Client: Which surface of this Eubacterium phage protein does my nanobody cover?

Target sequence: MNIEVKIVEYLNKNGFKAYANVPSDRPNSFVTVERTGGSNDSVVIDRPTVAIQAWADKRLSASELAYSIRDALIGMVSEVNICKVSINSIYNYPDPESGSNRYQLVVDFVTT

Starting nanobody: EVQLVESGGGLVQAGGSLRLSCVASGIISSDSAMAWYRQPPGNERDWVATIYRSLKMYADSVKGRFTVSRDNAKNTLYLQMNSLEPEDTATYYCWDYRAGIWGQGTLVTVSS

Predicted complex (target, then binder):
């Protein structure tokens, strides 16, 4: 499966404004999703590592968005072909180019 | 062991108001995201609102009419529903993302 597409669809279904790329017409708060790595153990099993970024108008708002995303992502184990979701880390990650307030989650999945 | 019990549903005329409650039995994290979903007759369960600390998010169809709140001392999640419309007719469910559990639901019927 394409894990980025699955995460974007899941998050939008759960009330987050999630995208695979930063949209040109940006909401005041939104979420971006990017696969950054991982391994493919077999034809059937994939172990993606995904960066998920919570963008908001204020640092505290980005933090609260990130923690609500964390809780939503843990629920993805109920989704078809999602075997495991592990929240690796959550941290303040301001965008150096724009200075925009942003938190990042690094999430490890096991998928089939 | 945690259980969620929704209440406060019923029959109401369009333009009316209802307040739903979701009481958790057992120990739940005061730092978990909680949400309301609804399932209209013959349809899939749709997201309505999420609360995490000061963050409150709403589906576009309910924004300005519904308010989510939480009383951690009572282990209770609330949904204040104002200006109700027939399209709000559904079984309403509460969800705790960290416990990964649903309530049994409470039926809301809005007559025109």
């Amino acid at each position: 499966m394409n894990i980025e597409v699955k995460i974007v669809e899941y998050l939008n279904k759960n009330g987050f404004k999630a995208y695979a790329n930063v949209p040109s017409d940006r909401p005041n708060s939104f979420v971006t999703v990017e696969r950054t790595g991982g391994s493919n153990d077999s034809v059937v099993i994939d172990r993606p590592t995904v960066a998920i970024q919570a963008w908001a108008d204020k640092r505290l708002s980005a933090s609260e968005l990130a923690y609500s995303i964390r809780d939503a992502l843990i629920g993805m184990v109920s989704e078809v072909n999602i075997c495991k979701v592990s929240i690796n880390s959550i941290y303040n990650y301001p965008d150096p180019e724009s200075g925009s307030n942003r938190y990042q989650l690094v999430v490890d999945f096991v998928t089939t | 062991e945690v259980q969620l019990v929704e209440s406060g549903g019923g029959l109401v005329q369009a333009g009316g108001s209802l307040r739903l409650s979701c009481v958790a039995s057992g120990i739940i994290s005061s730092d978990s995201a909680m949400a309301w979903y609804r399932q209209p007759p013959g349809n899939e369960r749709d997201w309505v609102a999420t609360i995490y600390r000061s963050l409150k998010m709403y589906a576009d169809s309910v924004k300005g009419r519904f308010t989510v709140s939480r009383d951690n001392a009572k282990n209770t999640l609330y949904l204040q529903m104002n200006s109700l419309e027939p399209e709000d007719t559904a079984t309403y469910y509460c969800w705790d993302y960290r416990a990964g559990i649903w309530g049994q639901g409470t039926l809301v019927t809005v007559s025109s």

Consultant: Mainly a helical face running from the target's Glu64 to Ala72, plus a neighbouring patch at Asn14, Gly15 and Phe16. Numbering is sequential along each chain, with no antibody scheme. All structures and binding outcomes here are computed, not measured.

On the nanobody, CDR2 lies against the Glu64 end of the helix and reaches Phe16, while CDR1 and CDR3 meet Asp71. Framework residues Tyr37 and Trp47 sit by the target's Asn14.

Client: What's the effect of S54H on predicted binding?

Consultant: Positive. Ser54 in CDR2 hydrogen bonds to the target's Glu64. Histidine, also a good donor for a carboxylate, keeps that interaction and adds a backbone hydrogen bond. The binder's Arg53 now rests against Glu64 too, although its Tyr97 loses a hydrogen bond to the target's Asn14. The closer engagement of Glu64 probably outweighs that loss. This mutant becomes the parent sequence.

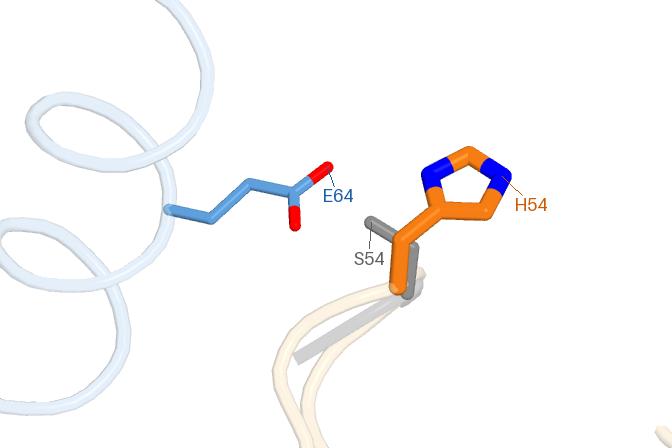
S54H beside Glu64, with the old side chain gray, the new one orange and target residues blue. Only one of the repeated predictions is pictured each time, with dashes for its possible hydrogen bonds; some don't hold up in repeat predictions, and the text doesn't count them.

Client: Is R53L likely to gain or lose affinity?

Consultant: It is predicted to lose a great deal. Arg53 in CDR2 lies against the target's Glu64, and with leucine the model finds no convincing way to dock the nanobody. A purely hydrophobic side chain may be a poor neighbour for that acid. Arg53 stays.

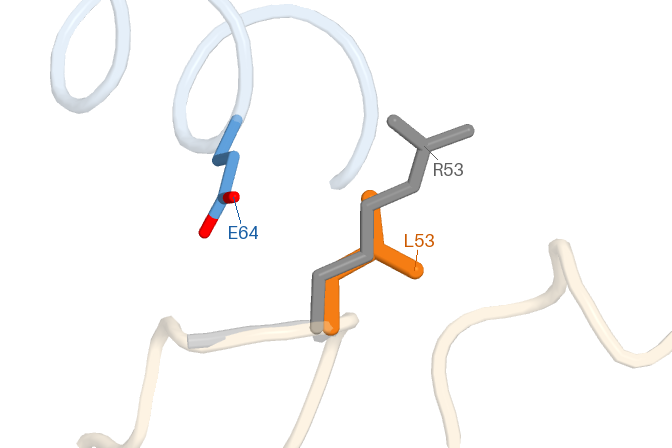
R53L next to the target's Glu64.

Client: Would M57L be worth keeping for binding?

Consultant: Not on its own, as predicted binding declines. Methionine and leucine at this CDR2 position both pack against the target's Phe16, so the contacts don't explain the drop. The parent sequence is unchanged.

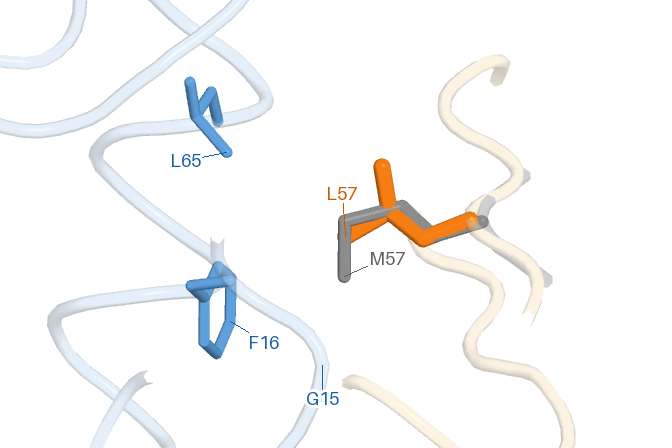
M57L with the target's Gly15, Phe16 and Leu65.

Client: What effect does S32Q+A33V+L55G+Y97W have?

Consultant: Strongly negative in the prediction, with no reliable docking. In the parent sequence, Ser32 grazes the target's Asp71, Ala33 meets Ser68 and Asp71, Leu55 covers Glu64 and Leu65, and Tyr97 covers Asp71 and Ala72. Glycine removes a packing side chain and tryptophan demands more room, but no single substitution can be blamed. None is adopted.

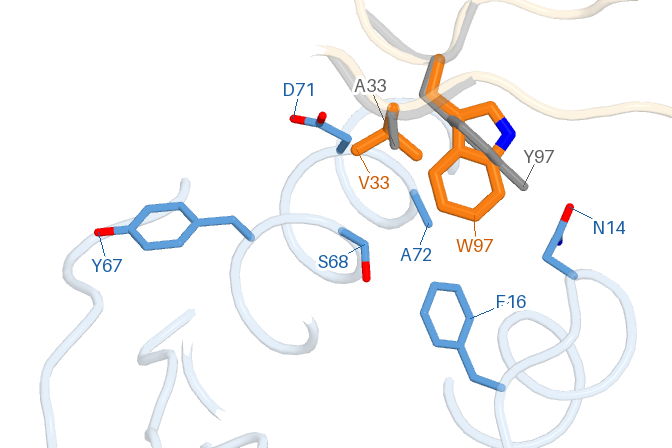
Y97W and A33V laid onto the parent's pose, near the target's Ser68, Asp71 and Ala72.

Client: Should A33V+M34L+M57L+Y97F gain or lose affinity?

Consultant: It is expected to gain. Val33 in CDR1 packs on the target's Ser68 and Asp71, without alanine's backbone hydrogen bond to Asp71. Phe97 in CDR3 covers Asp71 and Ala72 as tyrosine does, Leu57 stays on Phe16, and neither residue at position 34 makes steady contact. The binder's Tyr52 loses touch with Ser68.

A better nonpolar fit is plausible, but the credit belongs to the set, especially as M57L alone is unfavourable. All four enter the parent sequence.

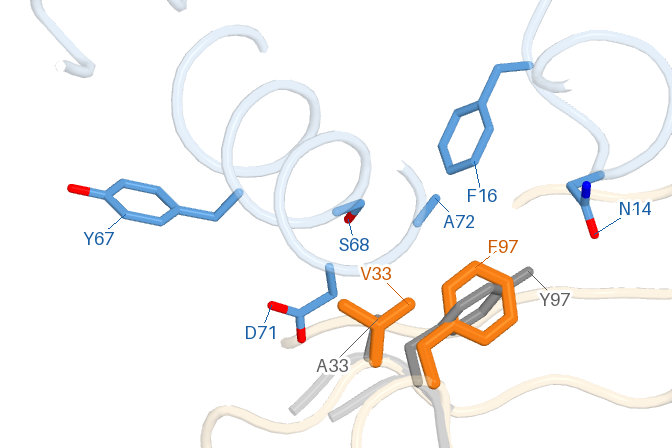
Y97F and A33V with the target's Ser68, Asp71 and Ala72.

Client: Is S32R worth adopting?

Consultant: Yes, modelled binding improves. Ser32 in CDR1 only brushes the target's Asp71, and arginine has no lasting contact at all. Long-range attraction to the acidic helix is conceivable, but the contacts offer no explanation. Arg32 joins the parent sequence.

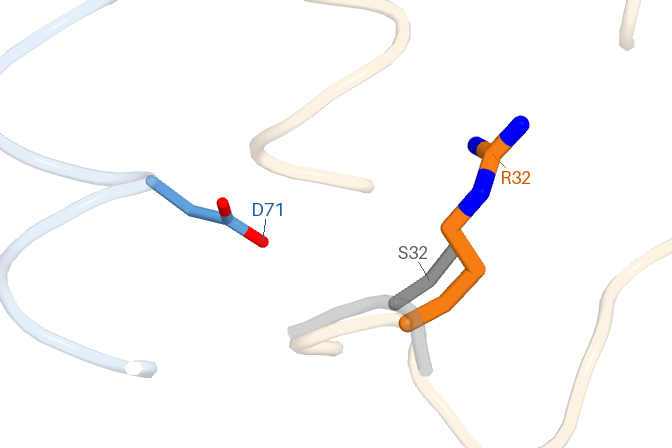
S32R shown with the target's Asp71.

Client: What does L57K do to binding?

Consultant: Negative, and heavily so in the prediction. Leu57 lies on the target's Phe16, whereas the lysine mutant has no dependable bound pose. Putting a charge into that hydrophobic contact probably costs too much in lost hydration. Leu57 remains.

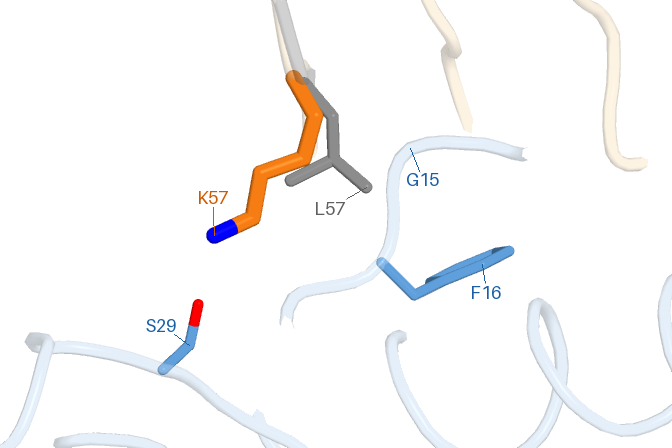
L57K laid onto the parent's pose, by the target's Gly15 and Phe16.

Client: Which way is affinity likely to move with Y52K?

Consultant: Sharply down, by prediction. Tyr52 in CDR2 packs against the target's Glu64 and Tyr67, and with lysine no credible complex emerges. Lysine could in principle pair with the glutamate, but it seems unable to replace the ring's broad surface. Tyr52 stays.

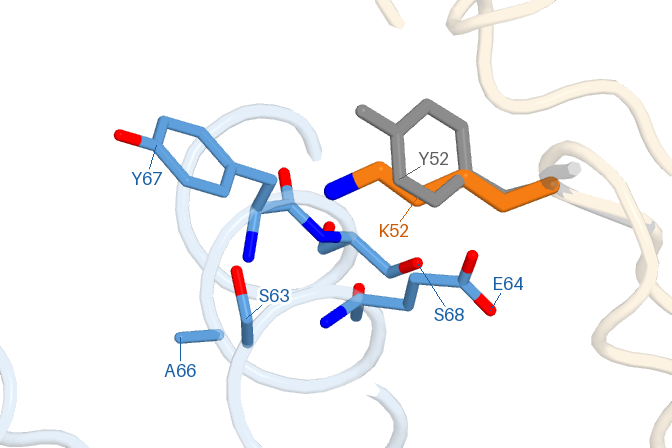
Y52K laid onto the parent's pose, near the target's Glu64, Tyr67 and Ser68.

Client: Would V33A+L34M+H54T+F97Y be worth keeping?

Consultant: No, computed binding declines. Ala33 recovers its backbone hydrogen bond to the target's Asp71, Tyr97 bonds to the backbone of Asn14, and the binder's Asp31 gains a backbone hydrogen bond to Arg70. Met34 has no steady contact. Thr54 keeps the hydrogen bonding to Glu64 but lacks the packing that histidine now provides.

Extra hydrogen bonds therefore don't guarantee a better design, though the individual effects can't be separated. The parent sequence stands.

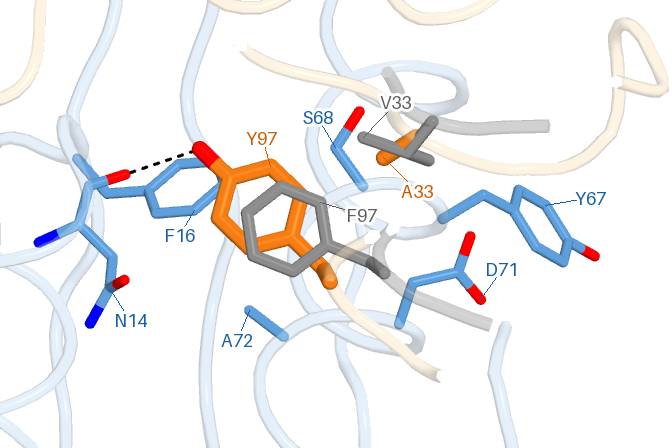
F97Y and V33A with the target's Asn14, Ser68, Asp71 and Ala72.

Client: What's the effect of R98A?

Consultant: The predicted effect is very negative. Arg98 in CDR3 packs on the target's Asp71 and forms a salt bridge with it. Alanine hardly reaches Asp71, and the binder's His54 also stops packing on Glu64. Arg98 does sit near the like charge of the target's Arg70, but the salt bridge appears to be worth much more than that repulsion costs. It is retained.

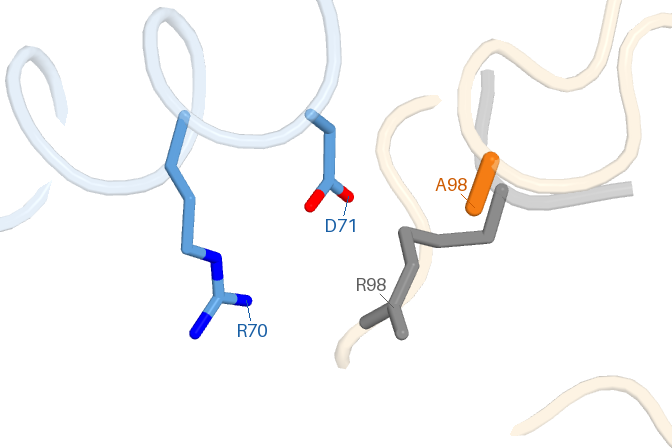
R98A beside the target's Arg70 and Asp71.

Client: Is L55P likely to gain or lose affinity?

Consultant: A large loss is predicted, and the mutant has no trustworthy pose. Leu55 in CDR2 packs on the target's Glu64 and Leu65 and makes a backbone hydrogen bond to Glu64. Proline has no amide hydrogen to donate and restricts the backbone, so it may disrupt both the bonding and the packing. It is not adopted.

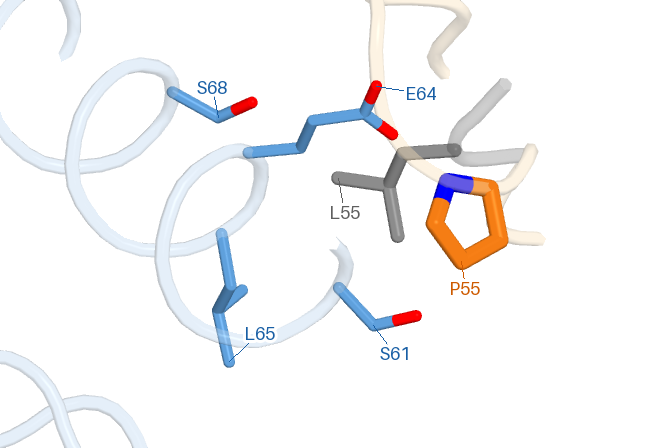
L55P laid onto the parent's pose, by the target's Glu64 and Leu65.

Client: Would Y52D be worth having?

Consultant: No, predicted binding falls steeply, and the docking becomes uncertain. Aspartate removes the ring that lies on the target's Tyr67 and brings a negative charge close to Glu64. Since lysine also fares badly here, lost packing is the likelier common cause. The parent sequence keeps Tyr52.

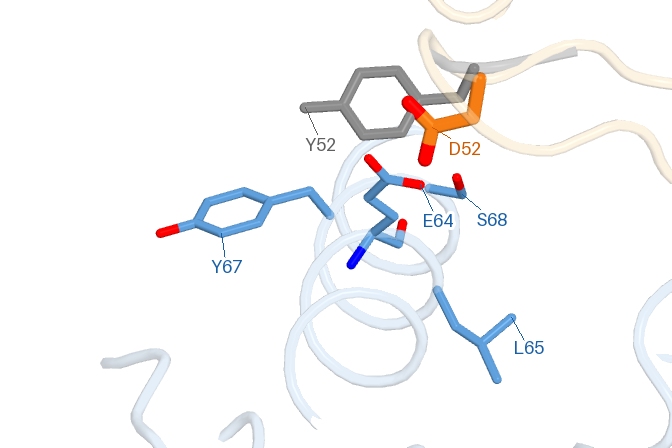
Y52D laid onto the parent's pose, near the target's Glu64, Tyr67 and Ser68.

Client: And the effect of R53H?

Consultant: Neutral, as modelled. Arg53 only skims the target's Glu64 in the current parent sequence, while histidine packs against it to no clear benefit. Taken with the leucine result, this suggests that polarity matters here more than a full positive charge. Arg53 is kept.

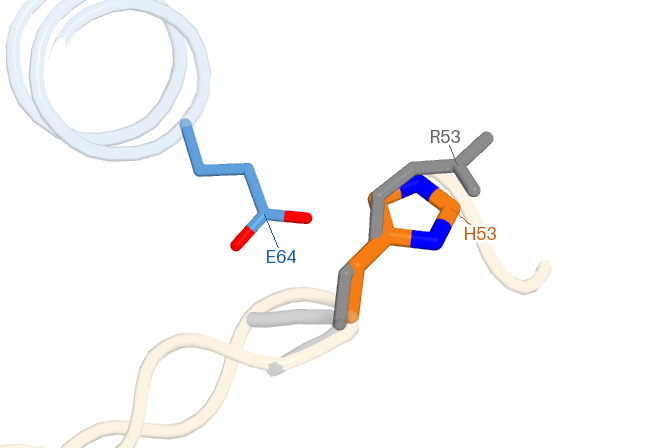
R53H next to the target's Glu64.

Client: Does T50Y look likely to gain or lose affinity?

Consultant: It is expected to lose a lot. Thr50 in CDR2 makes only glancing contact with the target's Asn14, yet with tyrosine the model cannot place the nanobody with confidence. There is probably too little room for a large ring. Thr50 stays.

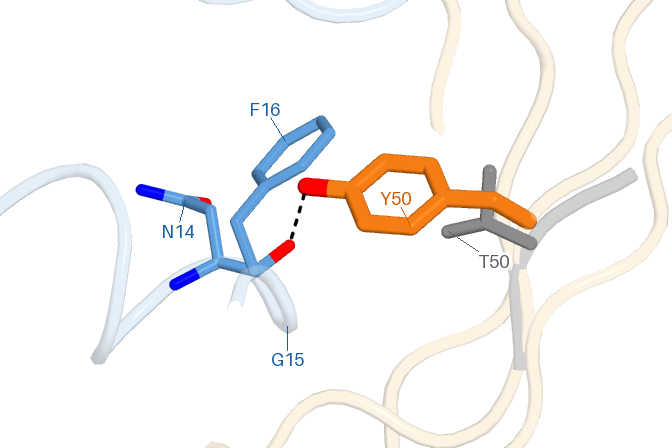
T50Y with the target's Asn14, Gly15 and Phe16.

Client: Is L55I worth adopting?

Consultant: No, predicted binding is far weaker, with no settled pose. Isoleucine matches leucine in size and hydrophobicity but branches closer to the backbone. That may spoil the fit against the target's Glu64 and Leu65, which suggests that shape matters here. Leu55 remains.

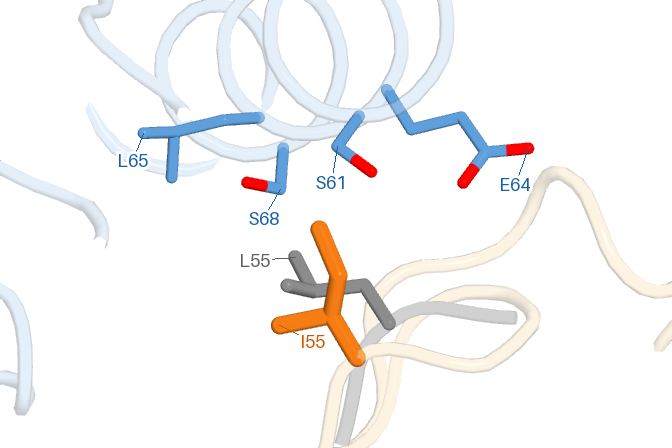
L55I laid onto the parent's pose, by the target's Glu64 and Leu65.

Client: What does L55S do to binding?

Consultant: Its computed effect is strongly negative. Serine keeps the backbone hydrogen bond to the target's Glu64 and adds a further hydrogen bond to it. However, leucine's packing on Glu64 and Leu65 disappears, as does that of the binder's His54 on Glu64. A polar contact seems a poor exchange for that buried surface, and the parent sequence is unchanged.

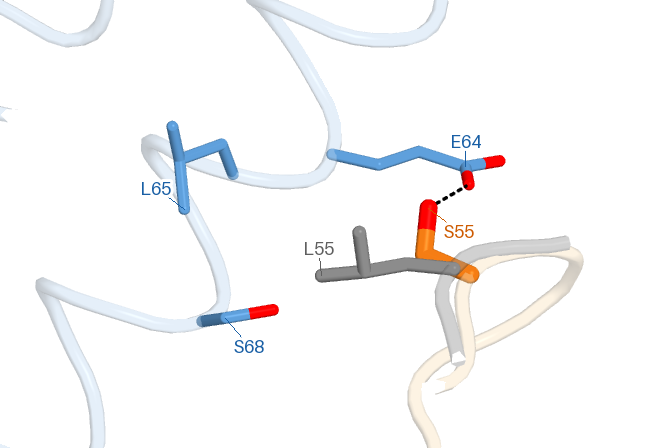
L55S with the target's Glu64, Leu65 and Ser68.

Client: Would V33T+Y52Q+R53T+L57F gain or lose affinity?

Consultant: It is predicted to lose. Thr33 keeps valine's packing and adds hydrogen bonding to the target's Asp71. Gln52 still meets Glu64 but no longer Tyr67, Thr53 grazes Glu64 as arginine does, and Phe57 touches Gly15 as well as Phe16. Losing the Tyr67 contact would fit the other results at position 52, but this mutant doesn't isolate it. None of these is carried forward.

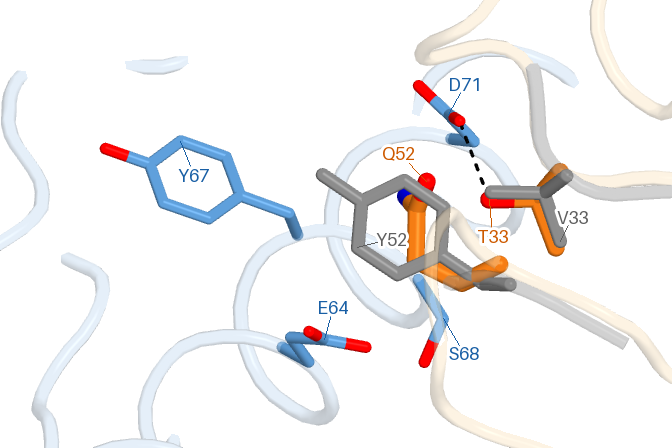
V33T and Y52Q with the target's Glu64, Tyr67, Ser68 and Asp71.

Client: Would V33H be worth keeping?

Consultant: Not especially, as predicted binding barely changes. Histidine packs on the target's Ser68 and Asp71 like valine and hydrogen bonds to both, while the binder's Tyr52 regains Ser68. In exchange, Leu55 loses its packing and backbone bond with Glu64, and Phe97 comes off Asp71. The gains and losses appear to cancel, so Val33 stays.

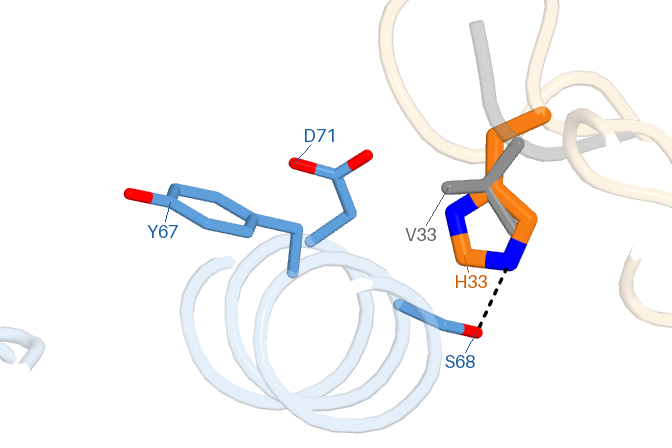
V33H with the target's Tyr67, Ser68 and Asp71.

Client: Which design comes out best overall?

Consultant: The one carrying S32R+A33V+M34L+S54H+M57L+Y97F. It is predicted to bind far better than the starting nanobody, although confidence in its modelled interface is only moderate.

Final nanobody: EVQLVESGGGLVQAGGSLRLSCVASGIISSDRVLAWYRQPPGNERDWVATIYRHLKLYADSVKGRFTVSRDNAKNTLYLQMNSLEPEDTATYYCWDFRAGIWGQGTLVTVSS

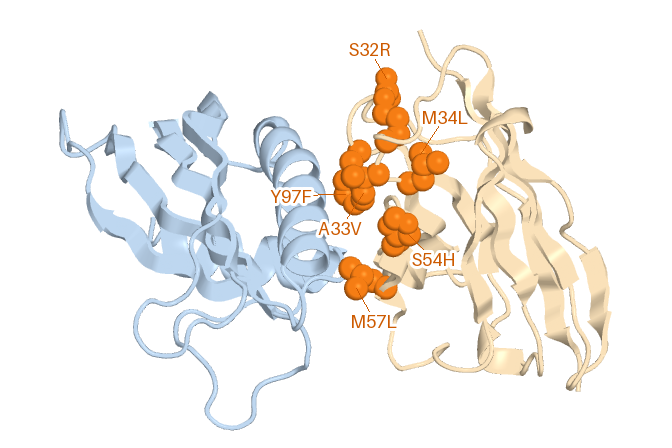
The whole final complex, with the target pale blue, the binder pale orange and side chains that differ from the start as orange spheres.

Client: So what does this target want from a binder?

Consultant: The predictions favor a close fit along the helix, anchored at its acidic residues. At the target's Glu64 end, that means histidine at binder position 54 for hydrogen bonding and packing, leucine at 55 against Leu65, tyrosine at 52 against Tyr67, and a polar residue such as arginine or histidine at 53. At Asp71, they favor the Arg98 salt bridge, flanked by Phe97 and by valine or histidine at 33.

The target's Phe16 appears to want a hydrophobic partner at 57. The binder's Tyr37 and Trp47 hold the Asn14 patch throughout the starting and final models, though neither is varied. Arg32 helps for reasons the contacts leave open.

The predictions argue against lysine at 57, a charged residue at 52, leucine at 53, a bulky ring at 50, and removing Arg98. They also discourage even a conservative replacement of Leu55, or giving up packing for extra hydrogen bonds.